The target is a HypC/HybG/HupF family chaperone from Actinomycetota, a small protein that helps assemble hydrogenases. Its binding site spans loops, strands and a helical stretch, mixing methionines and other nonpolar side chains with acidic ones.

The target sequence is: MCLGIPARVVAVADGDARVADVETGSTRRRVSLDMLPAGGKRVEAGDWVVVHMGFAMDAIGADEAMDILRSMAELGMAEGVGIPETAAE

We start from a two-helix minibinder of 85 residues: KKKEKSKEERLREYKRRAKRILRKFKEIVADMRRDFIAIKEKIRRKGKPSPRVRRYLRFVERRMRKLKRRAREFLKRFLKKLKKN

The two are predicted to dock like this:
């Protein structure tokens, strides 16, 4: 069950900049940027995106990304996404 | 020396990519809808959702609406470009 996983951009591939390497916790993925809005700001390393089916669907802030990841963990959806354990319990 | 792609070749490449992207929009929206329904049912069986879970459900709904809007805008741009060619 996957409603979009927050991931931090590690690097944007060369060429036409339509592919990025992203990570959630220790899990890395290569994703397409083709579904992001045309003419918007380009994503850069350090930015957060929501990923679904190999596509970055939107850019989000880091605080929102972490809140979503914690919500997924609360719902038992952390399997395979590498959600970090938090010390701020 | 690399040969420039013809105008016709560039248009064919655009059409292929645009159709693939449009198909993916539809697949993703359908998948998100199925998962959203399943998650709501799971929460209903557990009783009251926490404030964090409620925020997550609102995030999912906003994302689905935004994705549907983006798909419509992409389709409009695709169709407009086809009419000009």
């Amino acid at each position: 069950m996957c409603l979009g996983i927050p991931a931090r951009v590690v690097a944007v591939a060369d060429g036409d900049a339509r592919v990025a390497d992203v990570e959630t916790g220790s899990t890395r993925r290569r994703v397409s940027l083709d579904m992001l809005p045309a003419g918007g700001k380009r994503v850069e390393a350090g930015d957060w995106v929501v990923v679904h089916m190999g596509f970055a669907m939107d850019a989000i802030g880091a605080d929102e990304a972490m809140d979503i990841l914690r919500s997924m963990a609360e719902l038992g959806m952390a399997e395979g996404v590498g959600i970090p354990e938090t010390a701020a319990e | 020396k690399k040969k420039e792609k013809s105008k016709e070749e560039r248009l064919r490449e655009y059409k292929r990519r645009a159709k693939r992207i449009l198909r993916k929009f539809k697949e993703i929206v359908a998948d998100m809808r199925r998962d959203f329904i399943a998650i709501k049912e799971k929460i209903r069986r557990k009783g009251k959702p926490s404030p964090r879970v409620r925020r997550y459900l609102r995030f999912v709904e906003r994302r689905m609406r935004k994705l549907k809007r983006r798909a419509r805008e992409f389709l409009k741009r695709f169709l407009k470009k086809l009419k000009k060619n």

All structures and outcomes here are computed predictions, and experiments might disagree. Each trial makes replacements in the incumbent, the best binder so far.

Is V60I an upgrade? No, it is predicted to be more of a sidegrade. Valine and isoleucine at this second-helix position both rest against target Leu3, so the extra carbon finds no new partner. Valine stays.

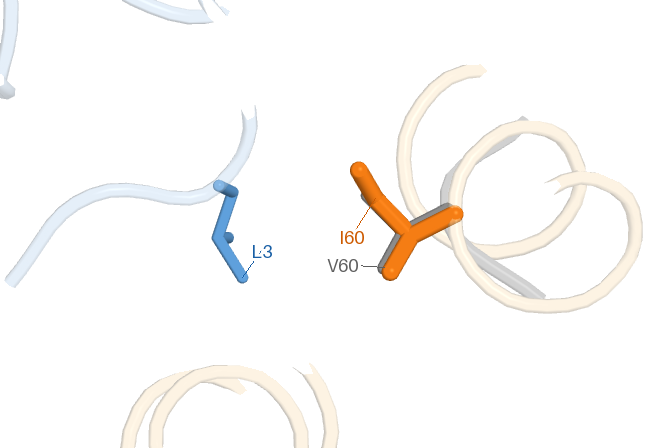
V60I is shown beside target Leu3, with the old side chain gray, the new one orange and target residues blue. In every panel, a dashed line is a polar contact in that particular model; only those that persist from model to model count as bonds in the text.

Does I28W+R62V improve on the incumbent? No, the prediction is a step backward. Binder Ile28, on the first helix, nestles among target Met35, His52, Met53 and Met57, while binder Arg62, on the second, pairs with target Glu64. The variant cannot be placed reliably, so crowding by tryptophan and a lost salt bridge are only possible explanations.

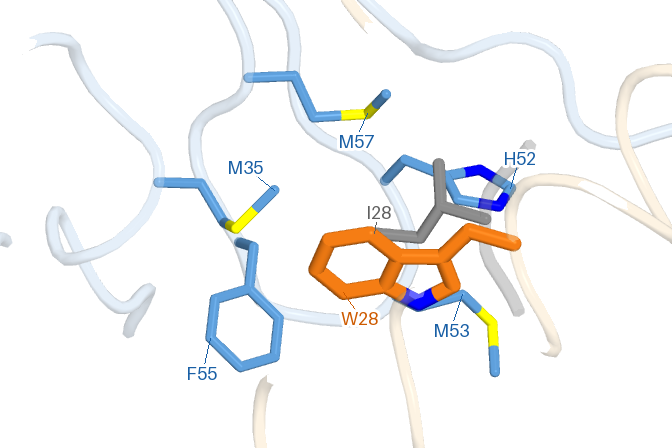
I28W appears with target Met35, His52, Met53, Phe55 and Met57.

How would you characterise the impact of R70N on the bound state? The modelled complex is stabilised, giving a new incumbent. This second-helix arginine touches target Pro37, pairs with Asp58 and hydrogen-bonds to the Met57 backbone. Asparagine gives up the salt bridge, keeps the other contacts and adds a bond to the backbone of target Met35. A short amide apparently suits this exposed backbone.

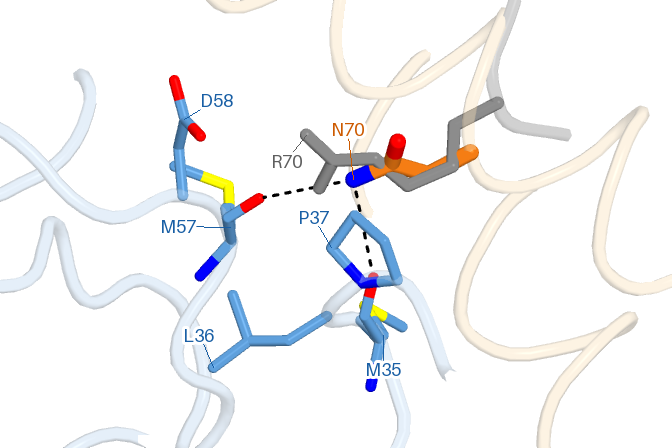
R70N is drawn with target Met35, Pro37, Met57 and Asp58.

Is R55K+L67A an upgrade? No, it is a predicted downgrade. Both sit on the second helix. Lysine preserves the salt bridge to target Asp67, but alanine scarcely reaches target Met57, which leucine covers. Lost nonpolar packing is the likelier cause, though neither replacement is tested alone.

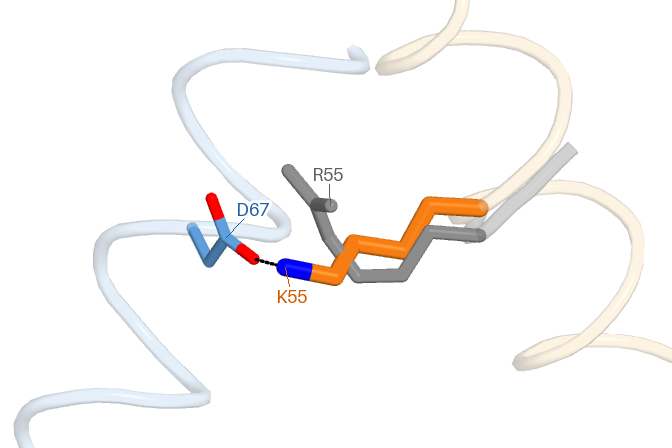
R55K is shown near target Asp67.

Would you expect F59Y to beat the incumbent? It is computed to be a step backward. The second-helix phenylalanine contacts target Val50, Ile60, Glu64 and Ile68, whereas tyrosine retains only Ile68. Its hydroxyl may be awkward to accommodate against this largely nonpolar patch.

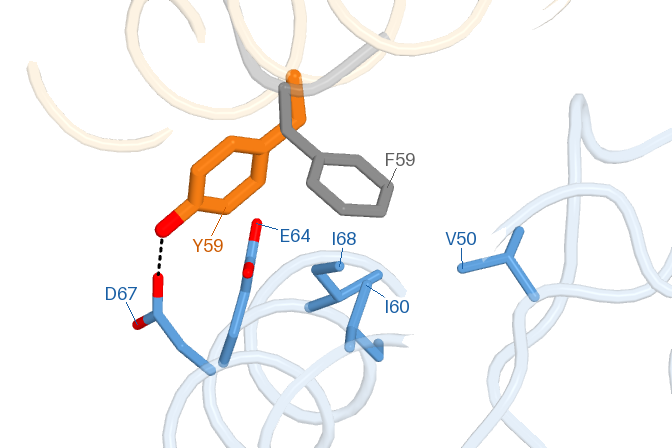
F59Y appears with target Val50, Ile60, Glu64 and Ile68.

What does I28K+F36Y do to the bound state? It is predicted to destabilise it greatly. Lysine still touches target Met35 and Phe55 and bonds to the Met53 backbone, but it loses contact with target His52, as does binder Asp31. Either ring at binder position 36 only grazes target Leu3. Putting a charge among methionines plausibly costs more than the new bond repays.

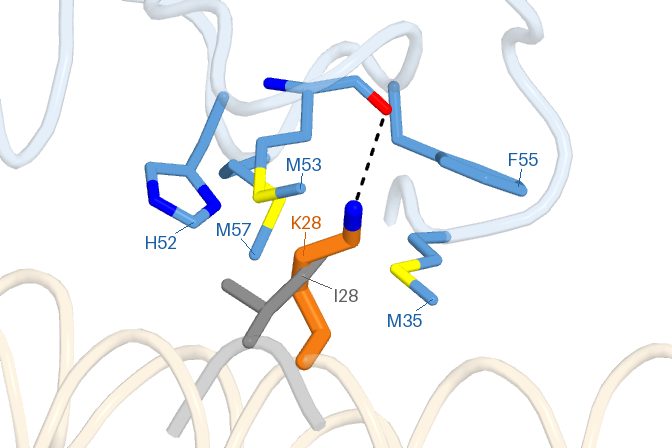
I28K is drawn among target Met35, His52, Met53, Phe55 and Met57.

Is F59L+K84A an upgrade? Yes, a predicted upgrade, and both replacements carry forward. Leucine merely brushes target Glu64, giving up phenylalanine's broad packing, and binder position 84, near the chain's end, has no lasting contact either way. Elsewhere, binder Ser50 and Val53 gain contacts with target Glu74, while binder Tyr56 loses target Met72 and Met77. These contacts do not clearly explain the gain.

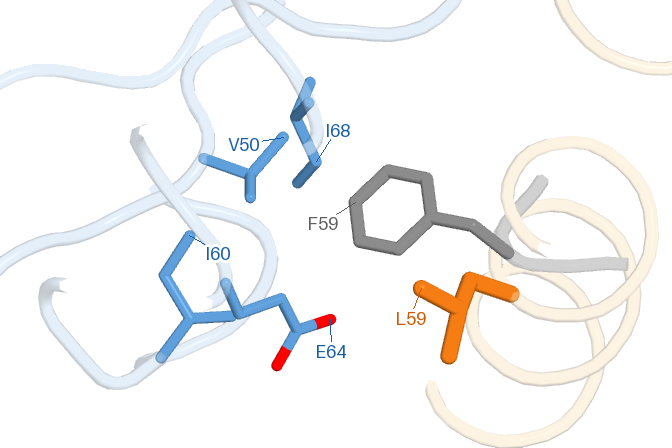
F59L is shown with target Val50, Ile60, Glu64 and Ile68.

Is F36Y+Y56F an improvement on this new incumbent? No, it is a modelled step backward. Tyrosine at binder position 36 loosens the packing against target Leu3. Phenylalanine at 56 keeps target Leu3, Ile68, Ser71 and Leu75 and adds Met72. One ring gains a hydroxyl and the other loses one, and we cannot separate their effects.

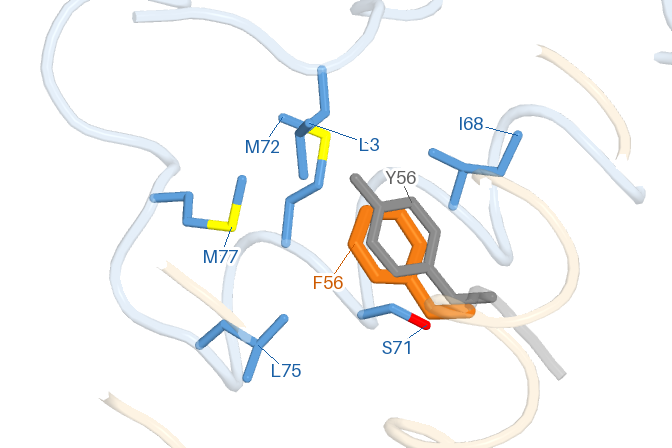
Y56F appears with target Leu3, Ile68, Ser71, Met72 and Leu75.

How does the bound state respond to F25K+D31N? It is strongly destabilised in the prediction. On the first helix, lysine still lies against target Met35, but offers a charged chain in place of a nonpolar ring. Asparagine loses aspartate's hydrogen bond to target His52 and touches Met53 instead. Either could hurt, and an amide is generally a weaker acceptor than a carboxylate.

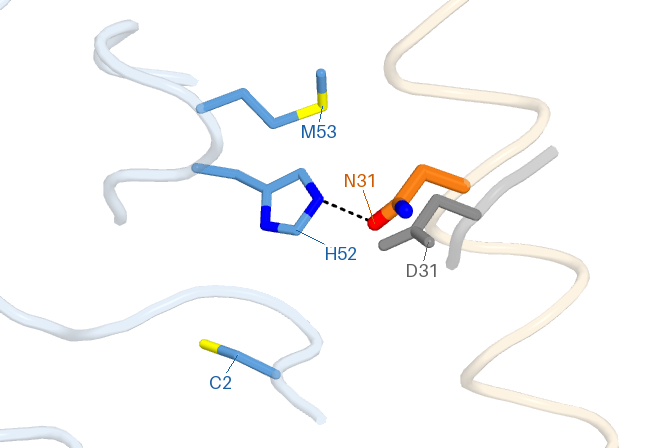
D31N is drawn beside target Cys2, His52 and Met53.

Is I21T+I39L an upgrade? Yes, it is computed to be one, and this first-helix pair joins the incumbent. Threonine keeps isoleucine's contact with target Asp34, adds a hydrogen bond to it and reaches Phe55. Leucine retains target Met1 and Met77 while trading Leu3 for Leu75. A hydroxyl beside a carboxylate makes chemical sense, but the credit belongs to the pair.

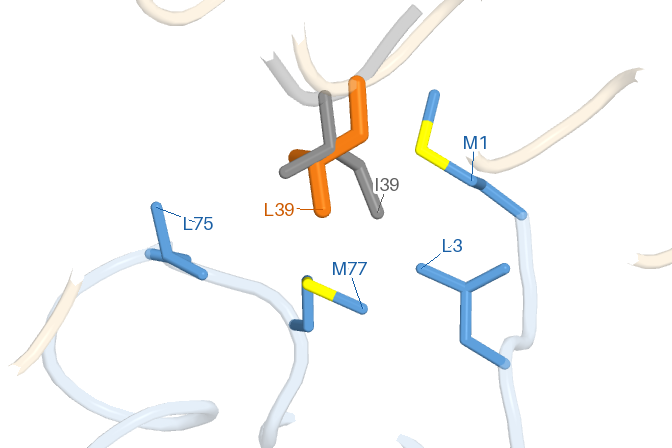
I39L is shown with target Met1, Leu3, Leu75 and Met77.

Does K1S+K42Y improve matters? No, a step backward is predicted. The binder's first residue makes no persistent contact in either form. At binder position 42, lysine skims target Leu75, whereas tyrosine leans on target Ile83. Meanwhile, binder Leu39 loses target Met1, Leu75 and Met77, suggesting that the ring gains its contact at a neighbour's expense.

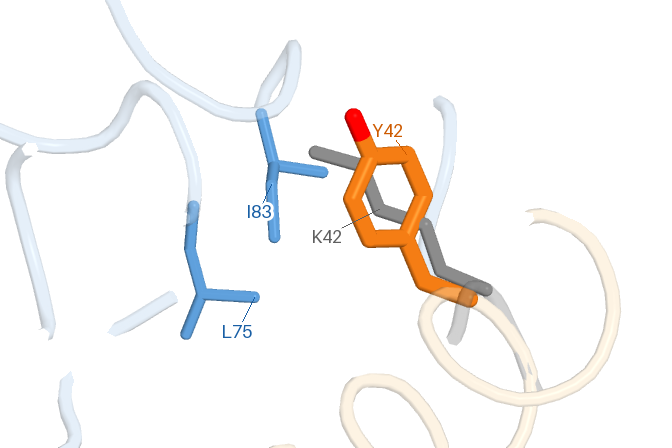
K42Y appears with target Leu75 and Ile83.

What is the impact of M32V+L59Y on the bound state? The computed complex is destabilised. The first-helix methionine packs against target Leu3 and Met57, while the shorter valine only grazes Leu3 and His52. Tyrosine touches target Ile68, as leucine does in the incumbent, but nearby binder Arg63 loses its salt bridges to target Asp58 and Glu64. Either loss could matter.

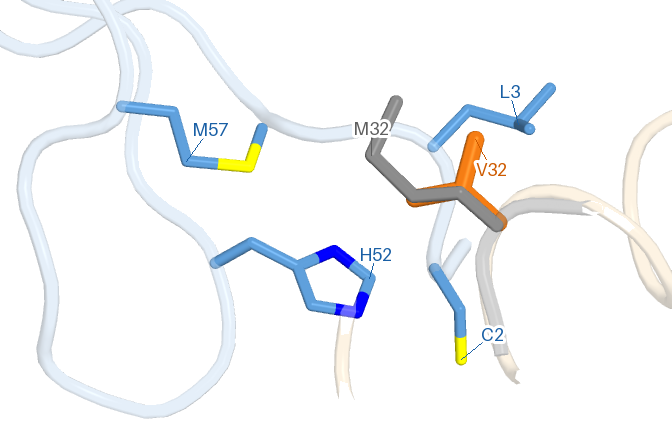
M32V is drawn with target Cys2, Leu3, His52 and Met57.

Is R63L an upgrade? No, the prediction is a downgrade. Leucine preserves this second-helix position's contact with target Val50 and lies against Asp58, but cannot reproduce arginine's salt bridges to Asp58 and Glu64. Binder Arg62 picks up target Glu64, apparently without making up the difference. This acidic patch seems to favor a positive charge at binder position 63.

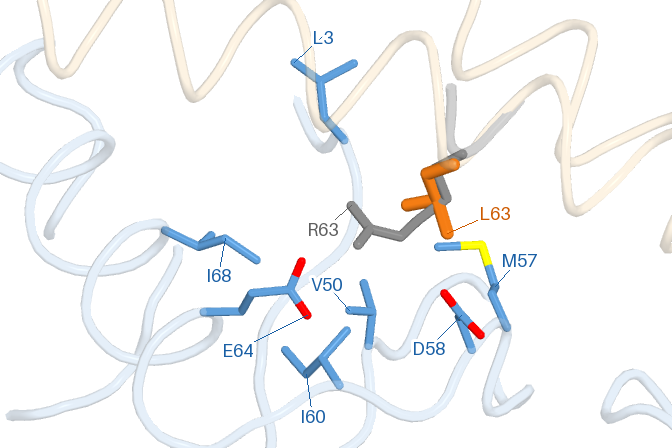
R63L is shown with target residues including Val50, Asp58 and Glu64.

Would M32V+A38K be an improvement? No, it is predicted to be roughly equal, and the incumbent stays. Valine again thins the packing against target Leu3 and Met57, though binder Ile28 now reaches the latter. Alanine and lysine at binder position 38 both hardly meet target Met1. Since M32V is tolerated here, L59Y becomes the likelier culprit in their earlier pairing.

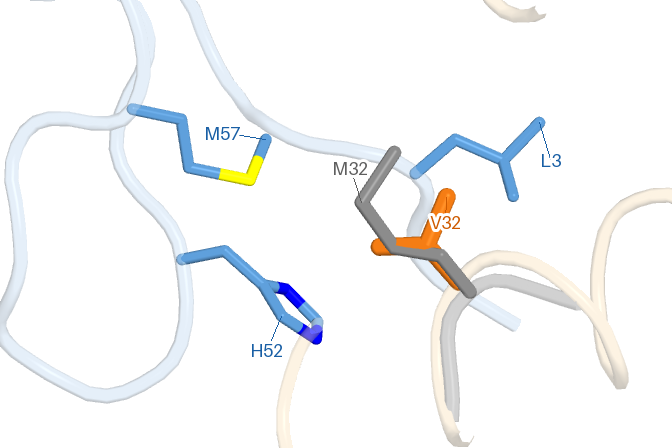
M32V appears beside target Leu3, His52 and Met57.

How would you describe the bound state after V60Y+N70L? It is modelled as greatly destabilised. Leucine keeps the contact with target Pro37, but its side chain cannot make asparagine's bond to the target Met35 backbone. Tyrosine, like valine, meets target Leu3, though with much more bulk. The missing bond, crowding or both may be responsible.

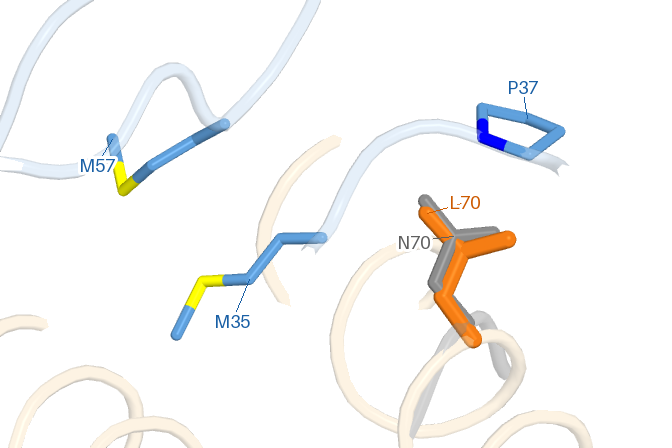
N70L is drawn with target Met35, Pro37 and Met57.

Is I28Y+R52K an upgrade? No, it is a large predicted downgrade. Tyrosine bonds to the backbone of target Leu3 and Gly4 but abandons Met35, Met53 and Phe55, and binder Thr21 and Asp31 lose their hydrogen bonds. Early in the second helix, lysine merely touches target Glu74, where arginine forms salt bridges with both Asp67 and Glu74. The new bonds seem poor compensation for disruption along both helices.

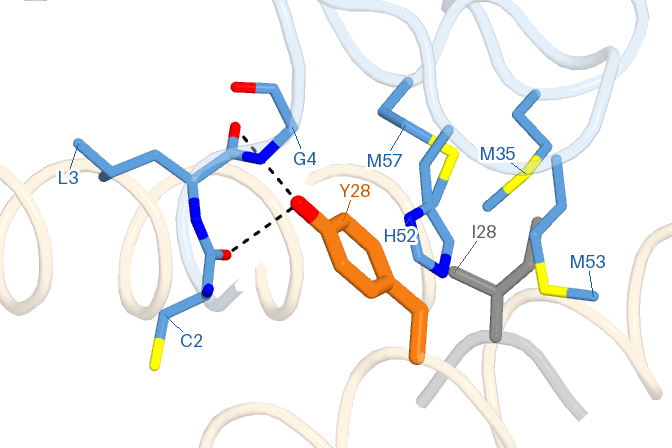
I28Y is shown with target residues including Leu3, Gly4, Met35 and His52.

Does K1S alone improve on the incumbent? No, the two are computed to be roughly equal, so lysine stays. Neither side chain engages the target steadily. This points to K42Y as the source of the earlier K1S+K42Y setback.

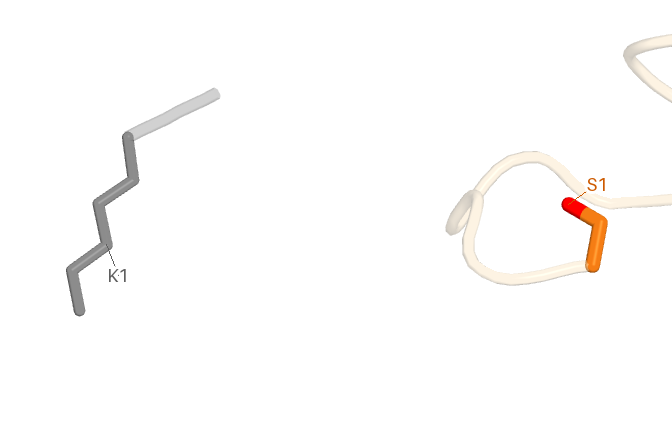
K1S appears with the old binder overlaid on the new pose and no target residue close enough to draw.

What happens to the bound state with R52S+R77Y? It is predicted to be destabilised. Serine hydrogen-bonds to target Glu74 and, through its backbone, to Ser71, but forfeits the salt bridges to Asp67 and Glu74. Farther along the second helix, tyrosine loses arginine's contact with target Ala38. Lost charge pairing is a plausible cause, though it is not isolated.

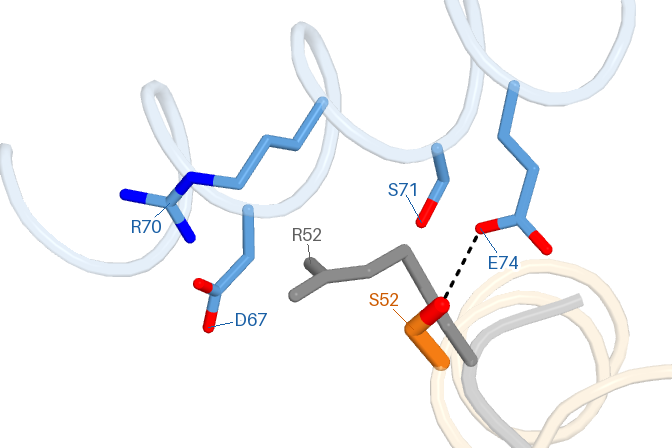
R52S is drawn with target Asp67, Arg70, Ser71 and Glu74.

The best design overall carries I21T+I39L+F59L+R70N+K84A and is predicted to be far better than the start, with a confidently modelled interface.

Its sequence is: KKKEKSKEERLREYKRRAKRTLRKFKEIVADMRRDFIALKEKIRRKGKPSPRVRRYLRLVERRMRKLKRNAREFLKRFLKKLKAN

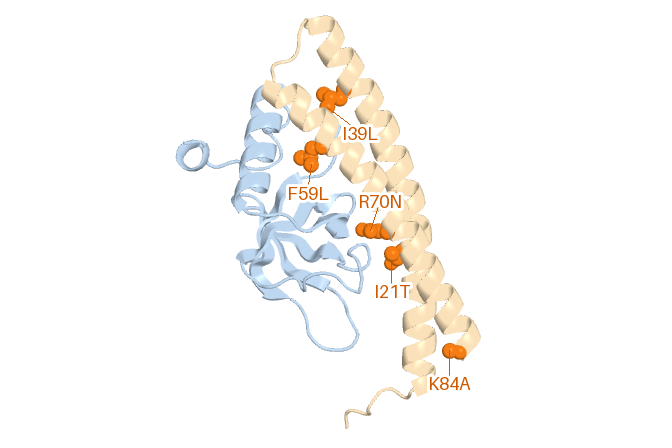
The final complex shows the target in pale blue, the binder in pale orange and the side chains that differ from the start as orange spheres.

So what does this target want from a binder? On the first helix, the predictions favor nonpolar side chains against the target's methionine-rich surface: binder Phe25, Ile28 and Leu39. Beside them sit hydrogen-bonding partners, binder Thr21 for target Asp34 and binder Asp31 for target His52. On the second helix, they favor modest aliphatic side chains at 59, 60 and 67, arginines at 52 and 63 facing the target's acids, and asparagine at 70 to bond with its backbone.

They disfavor a charge or a large ring at binder position 28, tyrosine at 42 or 59, and surrendering those hydrogen bonds and salt bridges. The cases for binder Arg63 and Asn70, and against Tyr59, rest on single replacements, while most other preferences come from pairs and deserve more caution.